Designing an antibody Fv against a Micrococcales plasmid stabilization protein

The target was a small plasmid stabilization protein from Micrococcales. Its modelled binding site spanned helices, strands and loops, and mixed charged side chains with hydrophobic ones.

Target sequence: MTARRVVSTRRADEDIVRALEGYLEAEAREAASDLIQALQDARDLLSMHPSLGSARHAAETGILELRSLALRRFPFILFYTDDADAVRIHRVLHSSRDLPAELTGD

Starting antibody Fv: VH: QVQLVQSGAEVKKPGASVKVSCKASGYTSTRYNMHWVRQAPGQGLEWMGEIRSKGGRKNYNEKFNTRVTMTRDTSTSTVYMELSSLRSEDTAVYYCVLEEIINPVYAFAYWGQGTTVTVSS VL: DIQLTQSPSFLSASVGDRVTITCSASTSIYNLEWYQQKPGKAPKLLIYTADKLQSGVPSRFSGSGSGTEFTLTISSLQPEDFATYYCHQLYIDSSTFGQGTKLEIK

Structure prediction before any mutation:
Amino acid sequence: MTARRVVSTRRADEDIVRALEGYLEAEAREAASDLIQALQDARDLLSMHPSLGSARHAAETGILELRSLALRRFPFILFYTDDADAVRIHRVLHSSRDLPAELTGD
Amino acid sequence: QVQLVQSGAEVKKPGASVKVSCKASGYTSTRYNMHWVRQAPGQGLEWMGEIRSKGGRKNYNEKFNTRVTMTRDTSTSTVYMELSSLRSEDTAVYYCVLEEIINPVYAFAYWGQGTTVTVSS
Amino acid sequence: DIQLTQSPSFLSASVGDRVTITCSASTSIYNLEWYQQKPGKAPKLLIYTADKLQSGVPSRFSGSGSGTEFTLTISSLQPEDFATYYCHQLYIDSSTFGQGTKLEIK
């Protein structure tokens, strides 16, 4: 099996920064470090297993290739597509958010 | 295959302590944690806490925080759970549970056989 | 902390019936697991990430749901399915089981 290139959008990078800032502002430095590791583990999994994530949000959003992978032990969800050129992470959202609304914009 | 083997049944008096062991063999990852879950007769499952395989970090359910101690002996691949100041309501089956990757996600994949602890006056 | 509430707590059914058990979470979660426990035995994983079937579990079992509402379905009840079923979730600082659903033969 050939590893796929995994990339993130600017919006996904902003989501990640926001999540990390939340833990750092709460002085939860160990949790912030664990979140960084969870993100790296998720990217490694997606590189080897791009179809790993759930497709359960695809119909609600109208994005048929949309998949989601929850971060281990964190309430954050990676939303991604397996594109021809790369596995592309579009968003990293807290599970308490209105996910269909967040994924379709506005 | 991963196997979790626990120490044998215990009978204790109120106020005593019990220490249950869980020996793991055949596991494939060093990044996952050992958990303890108990079940009183006729009751549901109750999570007691965890000890991480690396660093020895512990995370206890607040209900047990003052009475539970979890430790690890890496030389024997054994995890221990000690519960002090025992009461009759601590009568239960105690399970160790390995949080492990089950291709491709993490779950409570492997359970020990359970250790019955009876606290009787 | 996250509370999981199962419904019903007790269910009586016949071989061949379609059975549905629900799990409600106090906040939106993404990773929900289902376990089966037979008397005198350790729980056994059936479903992970809400809708994925564990290896070796019969295809009559299925899971669905998102947000705060999740469902375990047995499409045609077999004699060996009489057991207690638990939903479960794990985040960085807590693990929660539902109170259980006892499924008995009618």
């Amino acid at each position: 099996m050939t590893a796929r290139r995994v990339v993130s959008t600017r919006r996904a990078d902003e989501d990640i920064v926001r999540a990390l800032e939340g833990y750092l502002e709460a002085e939860a430095r160990e949790a912030a470090s664990d979140l960084i590791q969870a993100l790296q583990d998720a990217r490694d999994l997606l590189s080897m297993h791009p179809s790993l994530g759930s497709a359960r949000h695809a119909a609600e959003t109208g994005i048929l290739e949309l998949r989601s992978l929850a971060l281990r032990r964190f309430p954050f969800i990676l939303f991604y597509t397996d594109d021809a050129d790369a596995v592309r992470i579009h968003r990293v959202l807290h599970s308490s958010r209105d996910l269909p609304a967040e994924l379709t914009g506005d | 295959q991963v196997q979790l083997v626990q120490s044998g049944a215990e009978v204790k008096k109120p106020g005593a302590s019990v220490k249950v062991s869980c020996k793991a063999s055949g596991y494939t990852s060093t990044r996952y944690n050992m958990h303890w879950v108990r079940q009183a007769p006729g009751q549901g499952l109750e999570w007691m806490g965890e000890i991480r395989s690396k660093g020895g970090r512990k995370n206890y359910n607040e209900k047990f925080n003052t009475r539970v101690t979890m430790t690890r002996d890496t030389s024997t691949s054994t995890v221990y759970m000690e519960l002090s100041s025992l009461r009759s309501e601590d009568t239960a089956v105690y399970y160790c549970v390995l949080e492990e990757i089950i291709n491709p996600v993490y779950a409570f994949a492997y359970w020990g056989q359970g250790t019955t602890v009876t606290v009787s006056s | 902390d996250i509370q999981l509430t199962q419904s019903p707590s007790f269910l009586s059914a016949s071989v061949g019936d379609r059975v549905t058990i629900t799990c409600s979470a106090s906040t939106s979660i993404y990773n929900l697991e289902w376990y089966q426990q037979k008397p005198g035995k350790a729980p056994k994983l059936l479903i992970y990430t809400a809708d994925k079937l564990q290896s070796g579990v019969p295809s009559r079992f299925s899971g669905s749901g998102s947000g705060t509402e999740f469902t375990l379905t047995i499409s045609s009840l077999q004699p060996e399915d009489f057991a207690t079923y638990y939903c479960h979730q794990l985040y960085i600082d807590s693990s929660t089981f539902g109170q259980g659903t006892k499924l008995e033969i009618k």

Binder residues carry H: for the heavy chain or L: for the light chain, and residues without a prefix belong to the target. Numbering is sequential along each chain and follows no antibody scheme. All structures and outcomes were computed predictions, and none was checked by experiment. Each step made several replacements in the working design, meaning the best design so far, and was compared with it.

The first step was H:N33→E/H:N103→S. H:N33, in CDR-H1, only grazed R72 and R73, and H:N103, in CDR-H3, only grazed H49. Predicted binding was reduced, and the starting design was kept. The variant could not be placed confidently on the target, and such faint original contacts did not explain the loss.

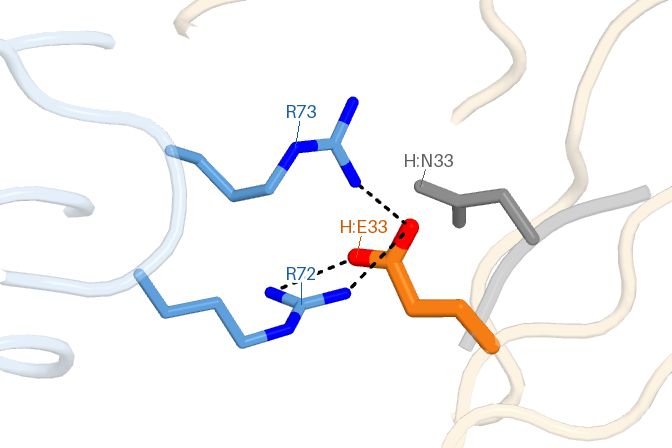
H:N33→E beside R72 and R73, with the old side chain gray, the new one orange and target residues blue. Here and below, any dashes link polar atoms that lie close in one sampled model; some don't hold up in repeat predictions, and the text doesn't count them.

Next came L:L90→Y/L:I92→W in CDR-L3. L:L90 rested against R73, while L:I92 touched A31 and F74 and hydrogen-bonded to R73 through its own backbone. The pair was predicted to be harmful and was dropped. No reliable pose emerged, but large aromatic rings may have crowded a loop that lay close enough to the target for backbone hydrogen bonding.

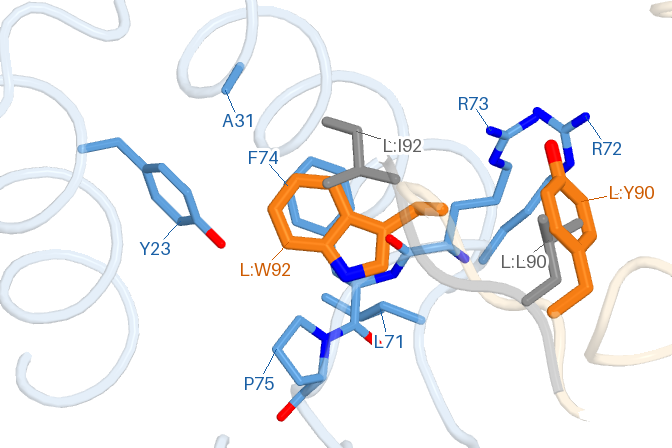
L:L90→Y/L:I92→W laid onto the earlier pose, near A31, R73 and F74.

The third step, H:R57→F/L:Y30→F/L:Y91→F, put phenylalanine into three loops. H:R57 in CDR-H2 formed salt bridges with E30 and D34. L:Y30 in CDR-L1 lay against R56, H57, S68, A70, I77 and L99 and hydrogen-bonded to S68, and L:Y91 in CDR-L3 touched F74 and P75. Predicted binding was reduced, so the step was discarded. Its new contacts were uncertain. Phenylalanine has neither arginine's charge nor tyrosine's hydroxyl, so lost polar contacts were a possible cause.

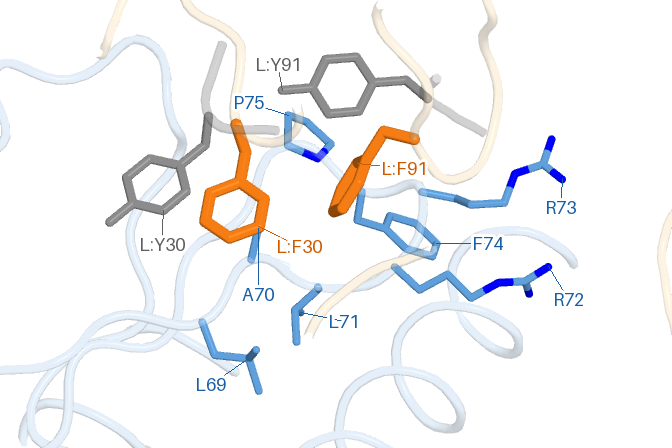
L:Y30→F/L:Y91→F laid onto the earlier pose, near A70, F74 and P75.

H:R31→H/L:Y30→W changed the same CDR-L1 tyrosine along with a CDR-H1 arginine that touched Q37 and paired with D41. This too was predicted to be harmful and was set aside, with no dependable model of the complex. Histidine, being mostly neutral, may have weakened the pairing with D41, and tryptophan may have been too large for its place.

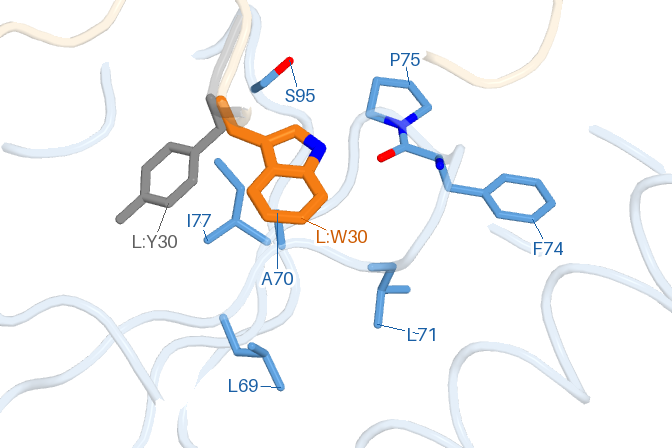
L:Y30→W laid onto the earlier pose, near A70, P75 and I77.

The fifth step was L:Y30→V/L:Y91→G, replacing the tyrosine that bonded to S68 and the one that lay on F74 and P75. Predicted binding improved, and this became the working design. L:V30 kept a compact contact with A70 and I77, and the backbone of L:G91 hydrogen-bonded to R73. Nearby, L:N31 gained a hydrogen bond to the L71 backbone, L:I92 reached Y23, and L:S28 shifted its bond from the backbone of S95 to the side chain, while L:T49 lost its bond to R56. Smaller residues probably let the light-chain loops settle better against the target, although the two replacements could not be credited separately. The long list of neighbours around L:Y30 had not made it indispensable.

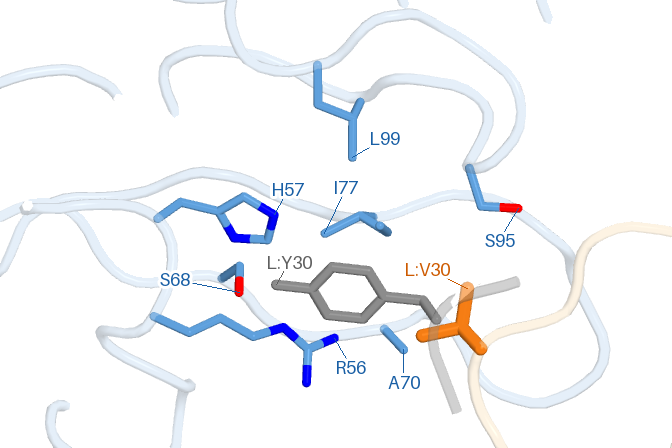
L:Y30→V with R56, S68, A70 and I77 among the surrounding target residues.

H:G55→H/H:V105→T altered positions in CDR-H2 and CDR-H3 that had no consistent contact with the target. Predicted binding was essentially unchanged, and the working design stayed as it was. Neither new side chain engaged the target, which likely explained why the pair appeared harmless.

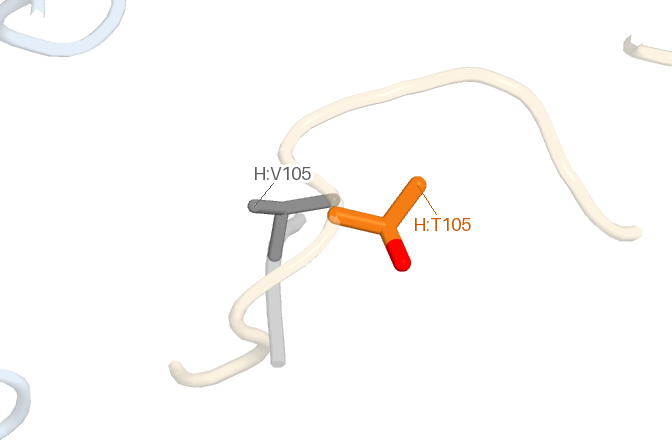
H:V105→T, with no target residue close enough to be drawn.

The seventh step was H:Y106→K/L:N31→Y/L:L90→E. H:Y106 in CDR-H3 leaned on R72, L:N31 in CDR-L1 bonded to the L71 backbone, and L:L90 lay against R73. Predicted binding was greatly reduced, and the replacements were dropped. Without a trustworthy pose, the causes could only be inferred: lysine brought positive charge toward R72, tyrosine added bulk, and glutamate took away a hydrophobic surface beside R73.

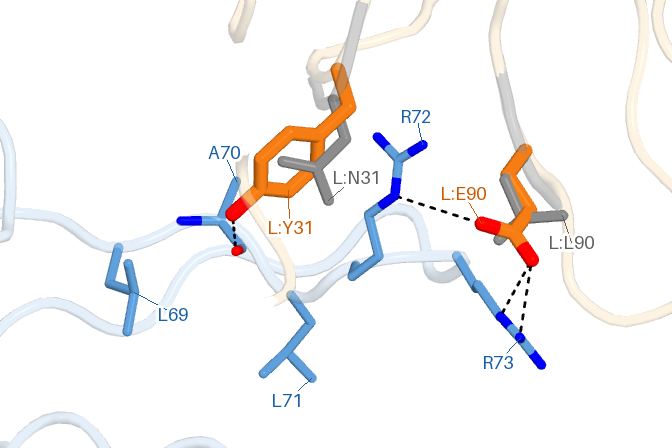
L:N31→Y/L:L90→E beside L71, R72 and R73.

H:R57→F/L:L90→Y recombined two earlier replacements, at the arginine paired with E30 and D34 and the leucine against R73. The combination was predicted to be very harmful and was not kept. The complex could not be modelled with confidence. Lost salt bridges, crowding at R73, or both would fit this result and the earlier ones.

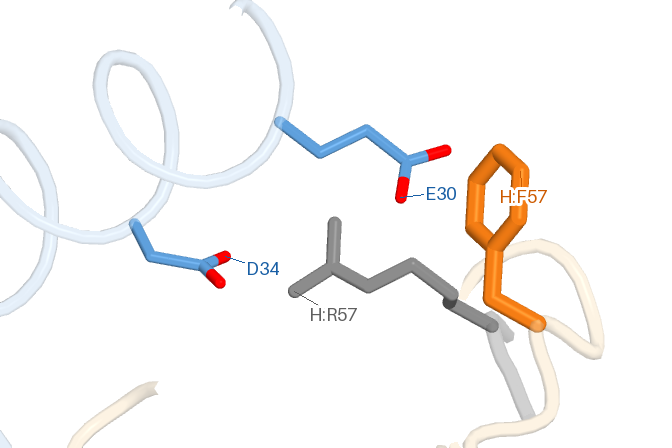
H:R57→F laid onto the earlier pose, beside E30 and D34.

The ninth step was H:F108→E/L:I92→T. H:F108 in CDR-H3 had no steady partner on the target, whereas L:I92 touched Y23, A31 and F74 and held R73 through its backbone. Predicted binding improved, and both replacements entered the working design. L:T92 kept the backbone bonds and the F74 contact, and its hydroxyl added a hydrogen bond to the R73 backbone. Threonine is branched like isoleucine but smaller and polar, which plausibly suited that spot. H:E108 made no steady contact, though it may have contributed through its charge or the shape of the loop. Elsewhere, H:N103 met L45, H:P104 moved from L52 to D41, and H:R57 bonded to the E30 backbone, while the bonds from L:S28 to S95 and from L:N31 to L71 were lost.

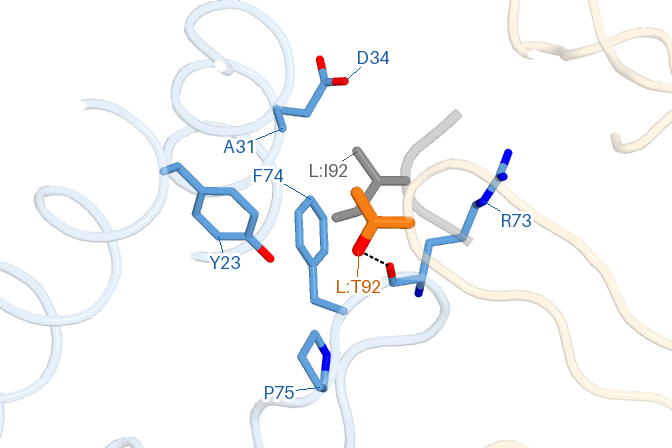
L:I92→T beside Y23, A31, R73 and F74.

H:R57→I/H:N103→Q/L:E33→K followed. H:R57 paired with E30 and D34, H:N103 touched L45, and L:E33 in CDR-L1 formed a salt bridge with R72. Predicted binding was sharply reduced, and the working design stood. No clear pose was found, but charge offered a likely explanation: isoleucine could not pair with the acidic helix, and lysine would repel the arginine that glutamate had attracted.

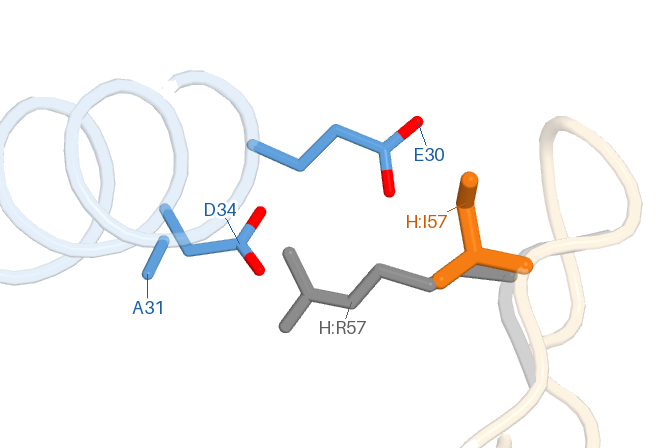
H:R57→I laid onto the earlier pose, beside E30, A31 and D34.

The eleventh step, H:E99→L/H:V105→P/H:A107→G, lay wholly within CDR-H3. H:E99 formed salt bridges with R72 and R73, H:V105 by now touched L69, and H:A107 sat against R72. It was predicted to be very harmful and was discarded. The variant's placement was uncertain. Leucine removed a charge that served both arginines, while proline, which restricts a backbone, and glycine, which loosens it, may have reshaped the loop.

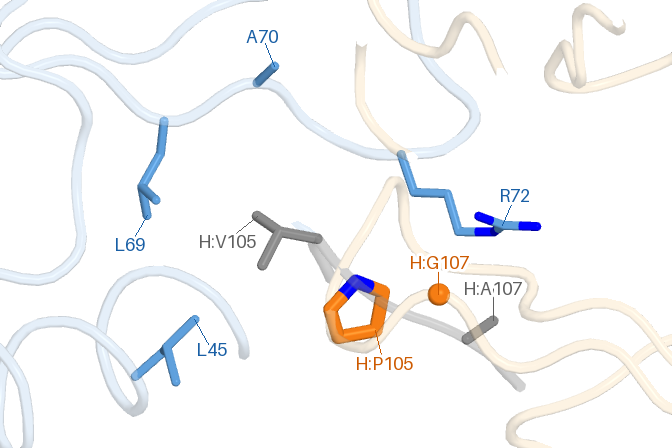
H:V105→P/H:A107→G laid onto the earlier pose, near L45, L69 and R72.

In H:E50→M/H:R57→I/L:L90→F, the CDR-H2 residue H:E50 had been paired with R73, H:R57 with E30 and D34, and L:L90 had flanked R73. Predicted binding was again greatly reduced, and nothing was carried forward. There was no reliable structure to inspect. Hydrophobic side chains probably could not stand in for the CDR-H2 salt bridges, and the new ring may have crowded R73.

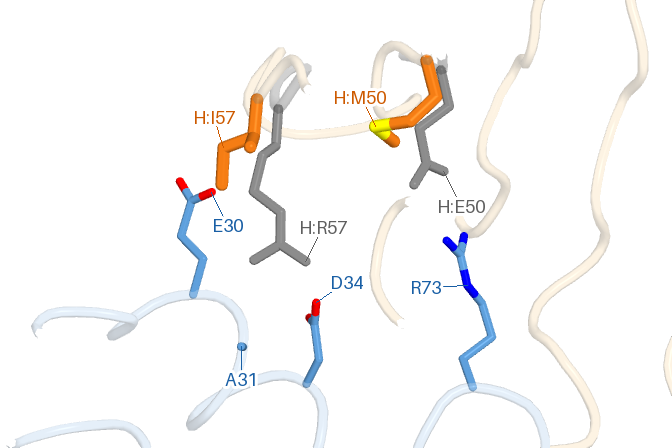
H:E50→M/H:R57→I laid onto the earlier pose, near E30, D34 and R73.

The thirteenth step was H:R57→Y/L:S94→R, changing the partner of E30 and D34 and a CDR-L3 serine that just brushed R73. It was predicted to be very harmful and was dropped, but this time the new contacts could be read. H:Y57 still lay against E30, without the salt bridges or the bond to its backbone. L:R94 found no steady partner, and although L:N31 gained contact with R72, L:T92 lost its hydrogen bonds to R73. Packing alone seemed a poor substitute for charge pairing, and the added positive charge may have disturbed CDR-L3 beside R73.

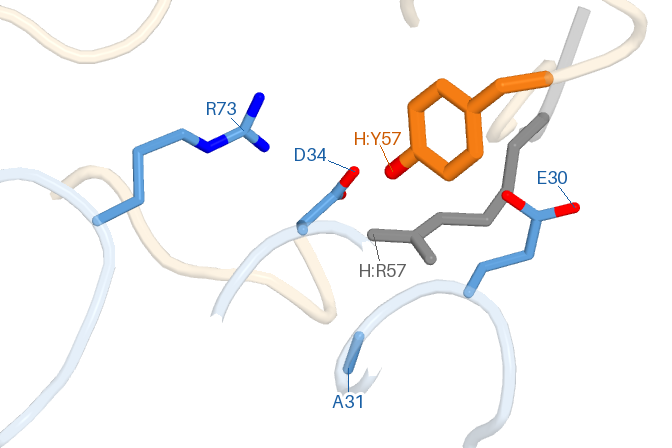
H:R57→Y with E30, A31, D34 and R73.

H:E99→Y/L:G91→Y/L:D93→W introduced three aromatic residues. H:E99 bridged R72 and R73, the L:G91 backbone bonded to R73, and L:D93 in CDR-L3 had only a glancing contact with R73. Predicted binding was strongly reduced, leaving the working design in place. No convincing pose resulted. Losing the glutamate and returning bulk to CDR-L3 were both plausible causes, in line with earlier steps.

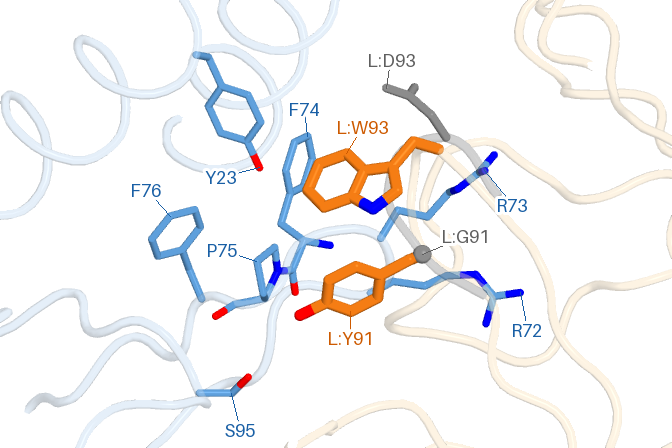
L:G91→Y/L:D93→W laid onto the earlier pose, near R73, F74 and P75.

The fifteenth step, H:V105→Y/H:A107→K, replaced the small CDR-H3 residues resting on L69 and R72, respectively. The pair was predicted to be very harmful and was set aside. Its contacts could not be established, but either long side chain may have lacked room, and lysine would have placed a like charge next to R72.

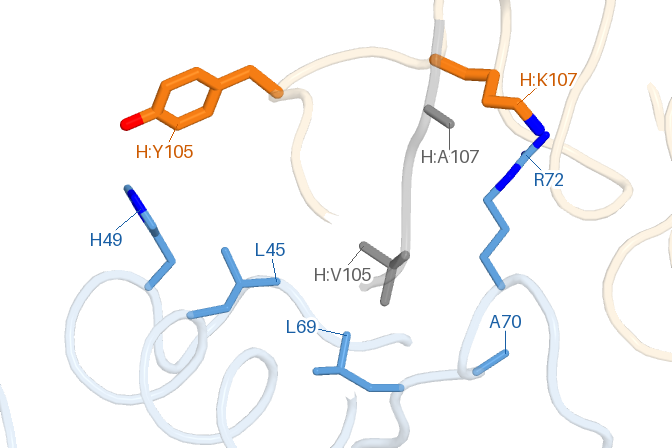
H:V105→Y/H:A107→K laid onto the earlier pose, near L45, H49, L69 and R72.

L:D51→Y/L:T92→L changed a CDR-L2 aspartate at the edge of R56 and the threonine that bonded to R73 and touched F74. Predicted binding was greatly reduced, so both old residues stayed. The variant had no well-defined pose. Leucine lacks the hydroxyl that bonded to the R73 backbone, which may have mattered, as may the removal of an acid near R56.

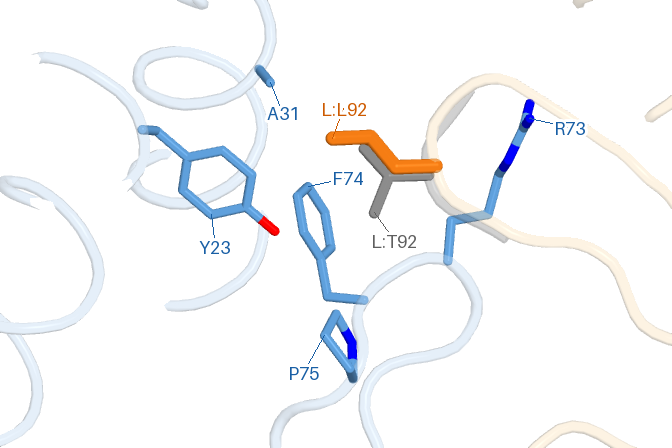
L:T92→L laid onto the earlier pose, near A31, R73 and F74.

L:E33→A/L:T92→R replaced the same threonine together with the CDR-L1 glutamate paired with R72. This step was also predicted to be very harmful and was not adopted. Its geometry remained uncertain. Alanine could not form the salt bridge, and arginine probably brought both excess length and repulsion to the neighbourhood of R73.

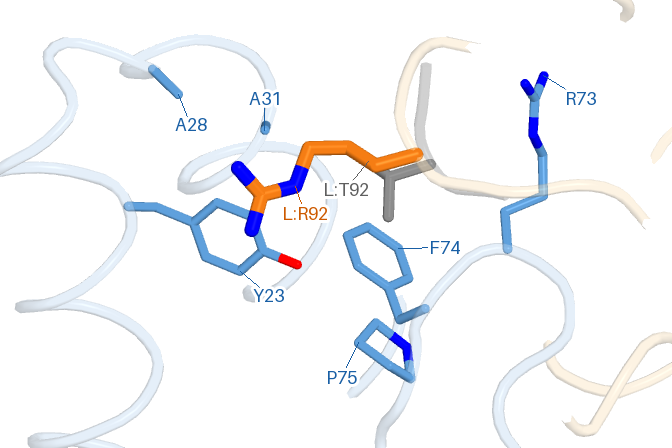
L:T92→R laid onto the earlier pose, near Y23, A31, R73 and F74.

The eighteenth step was H:N103→D/H:V105→T/H:A109→E, all in CDR-H3. H:N103 touched L45, H:V105 touched L69, and H:A109 had no lasting contact. The step was predicted to be helpful and gave the new working design. H:D103 and H:T105, close in shape to the residues they replaced, kept those contacts. H:E109 formed a new salt bridge with R72, and L:N31 also came to rest against that arginine. The salt bridge was the likeliest source of the gain, especially as H:V105→T had appeared harmless in an earlier setting, but no variant isolated it.

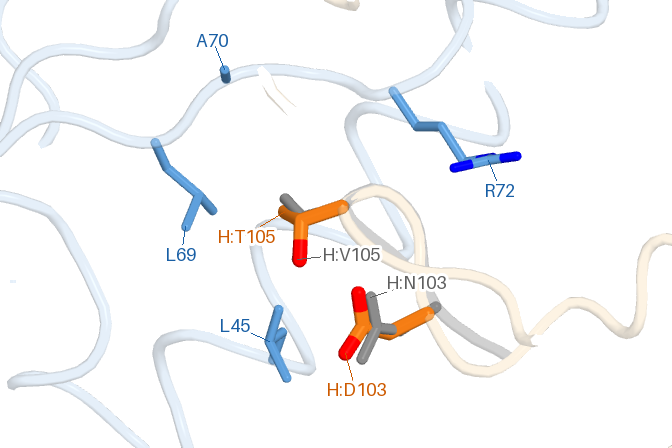
H:N103→D/H:V105→T beside L45, L69, A70 and R72.

This was the best design overall, carrying H:N103→D/H:V105→T/H:F108→E/H:A109→E and L:Y30→V/L:Y91→G/L:I92→T. Its predicted binding was greatly improved over the start, although the modelled interface was only moderately confident.

Final design: VH: QVQLVQSGAEVKKPGASVKVSCKASGYTSTRYNMHWVRQAPGQGLEWMGEIRSKGGRKNYNEKFNTRVTMTRDTSTSTVYMELSSLRSEDTAVYYCVLEEIIDPTYAEEYWGQGTTVTVSS VL: DIQLTQSPSFLSASVGDRVTITCSASTSIVNLEWYQQKPGKAPKLLIYTADKLQSGVPSRFSGSGSGTEFTLTISSLQPEDFATYYCHQLGTDSSTFGQGTKLEIK

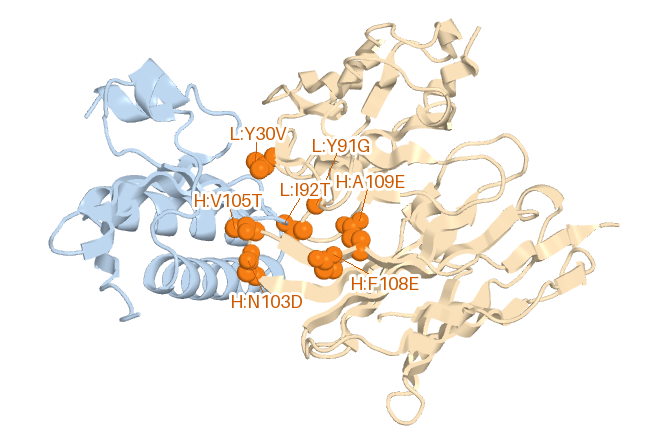
The whole final complex, with the target pale blue, the binder pale orange and side chains that differ from the start as orange spheres.

Taken together, the predictions favored a binder that surrounded R72 and R73 with acidic side chains. H:E99 paired with both, H:E50 with R73, and H:E109 and L:E33 with R72, while L:D51 paired with R56 nearby. The helix bearing E30 and D34 called for the opposite charge, supplied by H:R57 and, in the final model, by H:R52 at D34. Every step that replaced H:R57 reduced predicted binding, though always in company with other replacements.

Around these charges, the predictions favored modest side chains: valine at L:30 against A70 and P75, leucine at L:90 against R73, and glycine at L:91 and threonine at L:92 for close hydrogen bonding to R73. In CDR-H3, compact residues at H:103, H:104, H:105 and H:107 fitted against L45, L69 and R72. The changes to avoid, as far as grouped replacements could show, were removing the acids that paired with R72 and R73, adding positive charge beside those arginines, trading H:R57 for an uncharged residue, and putting bulky aromatic rings at the close-fitting positions of CDR-L1 and CDR-L3.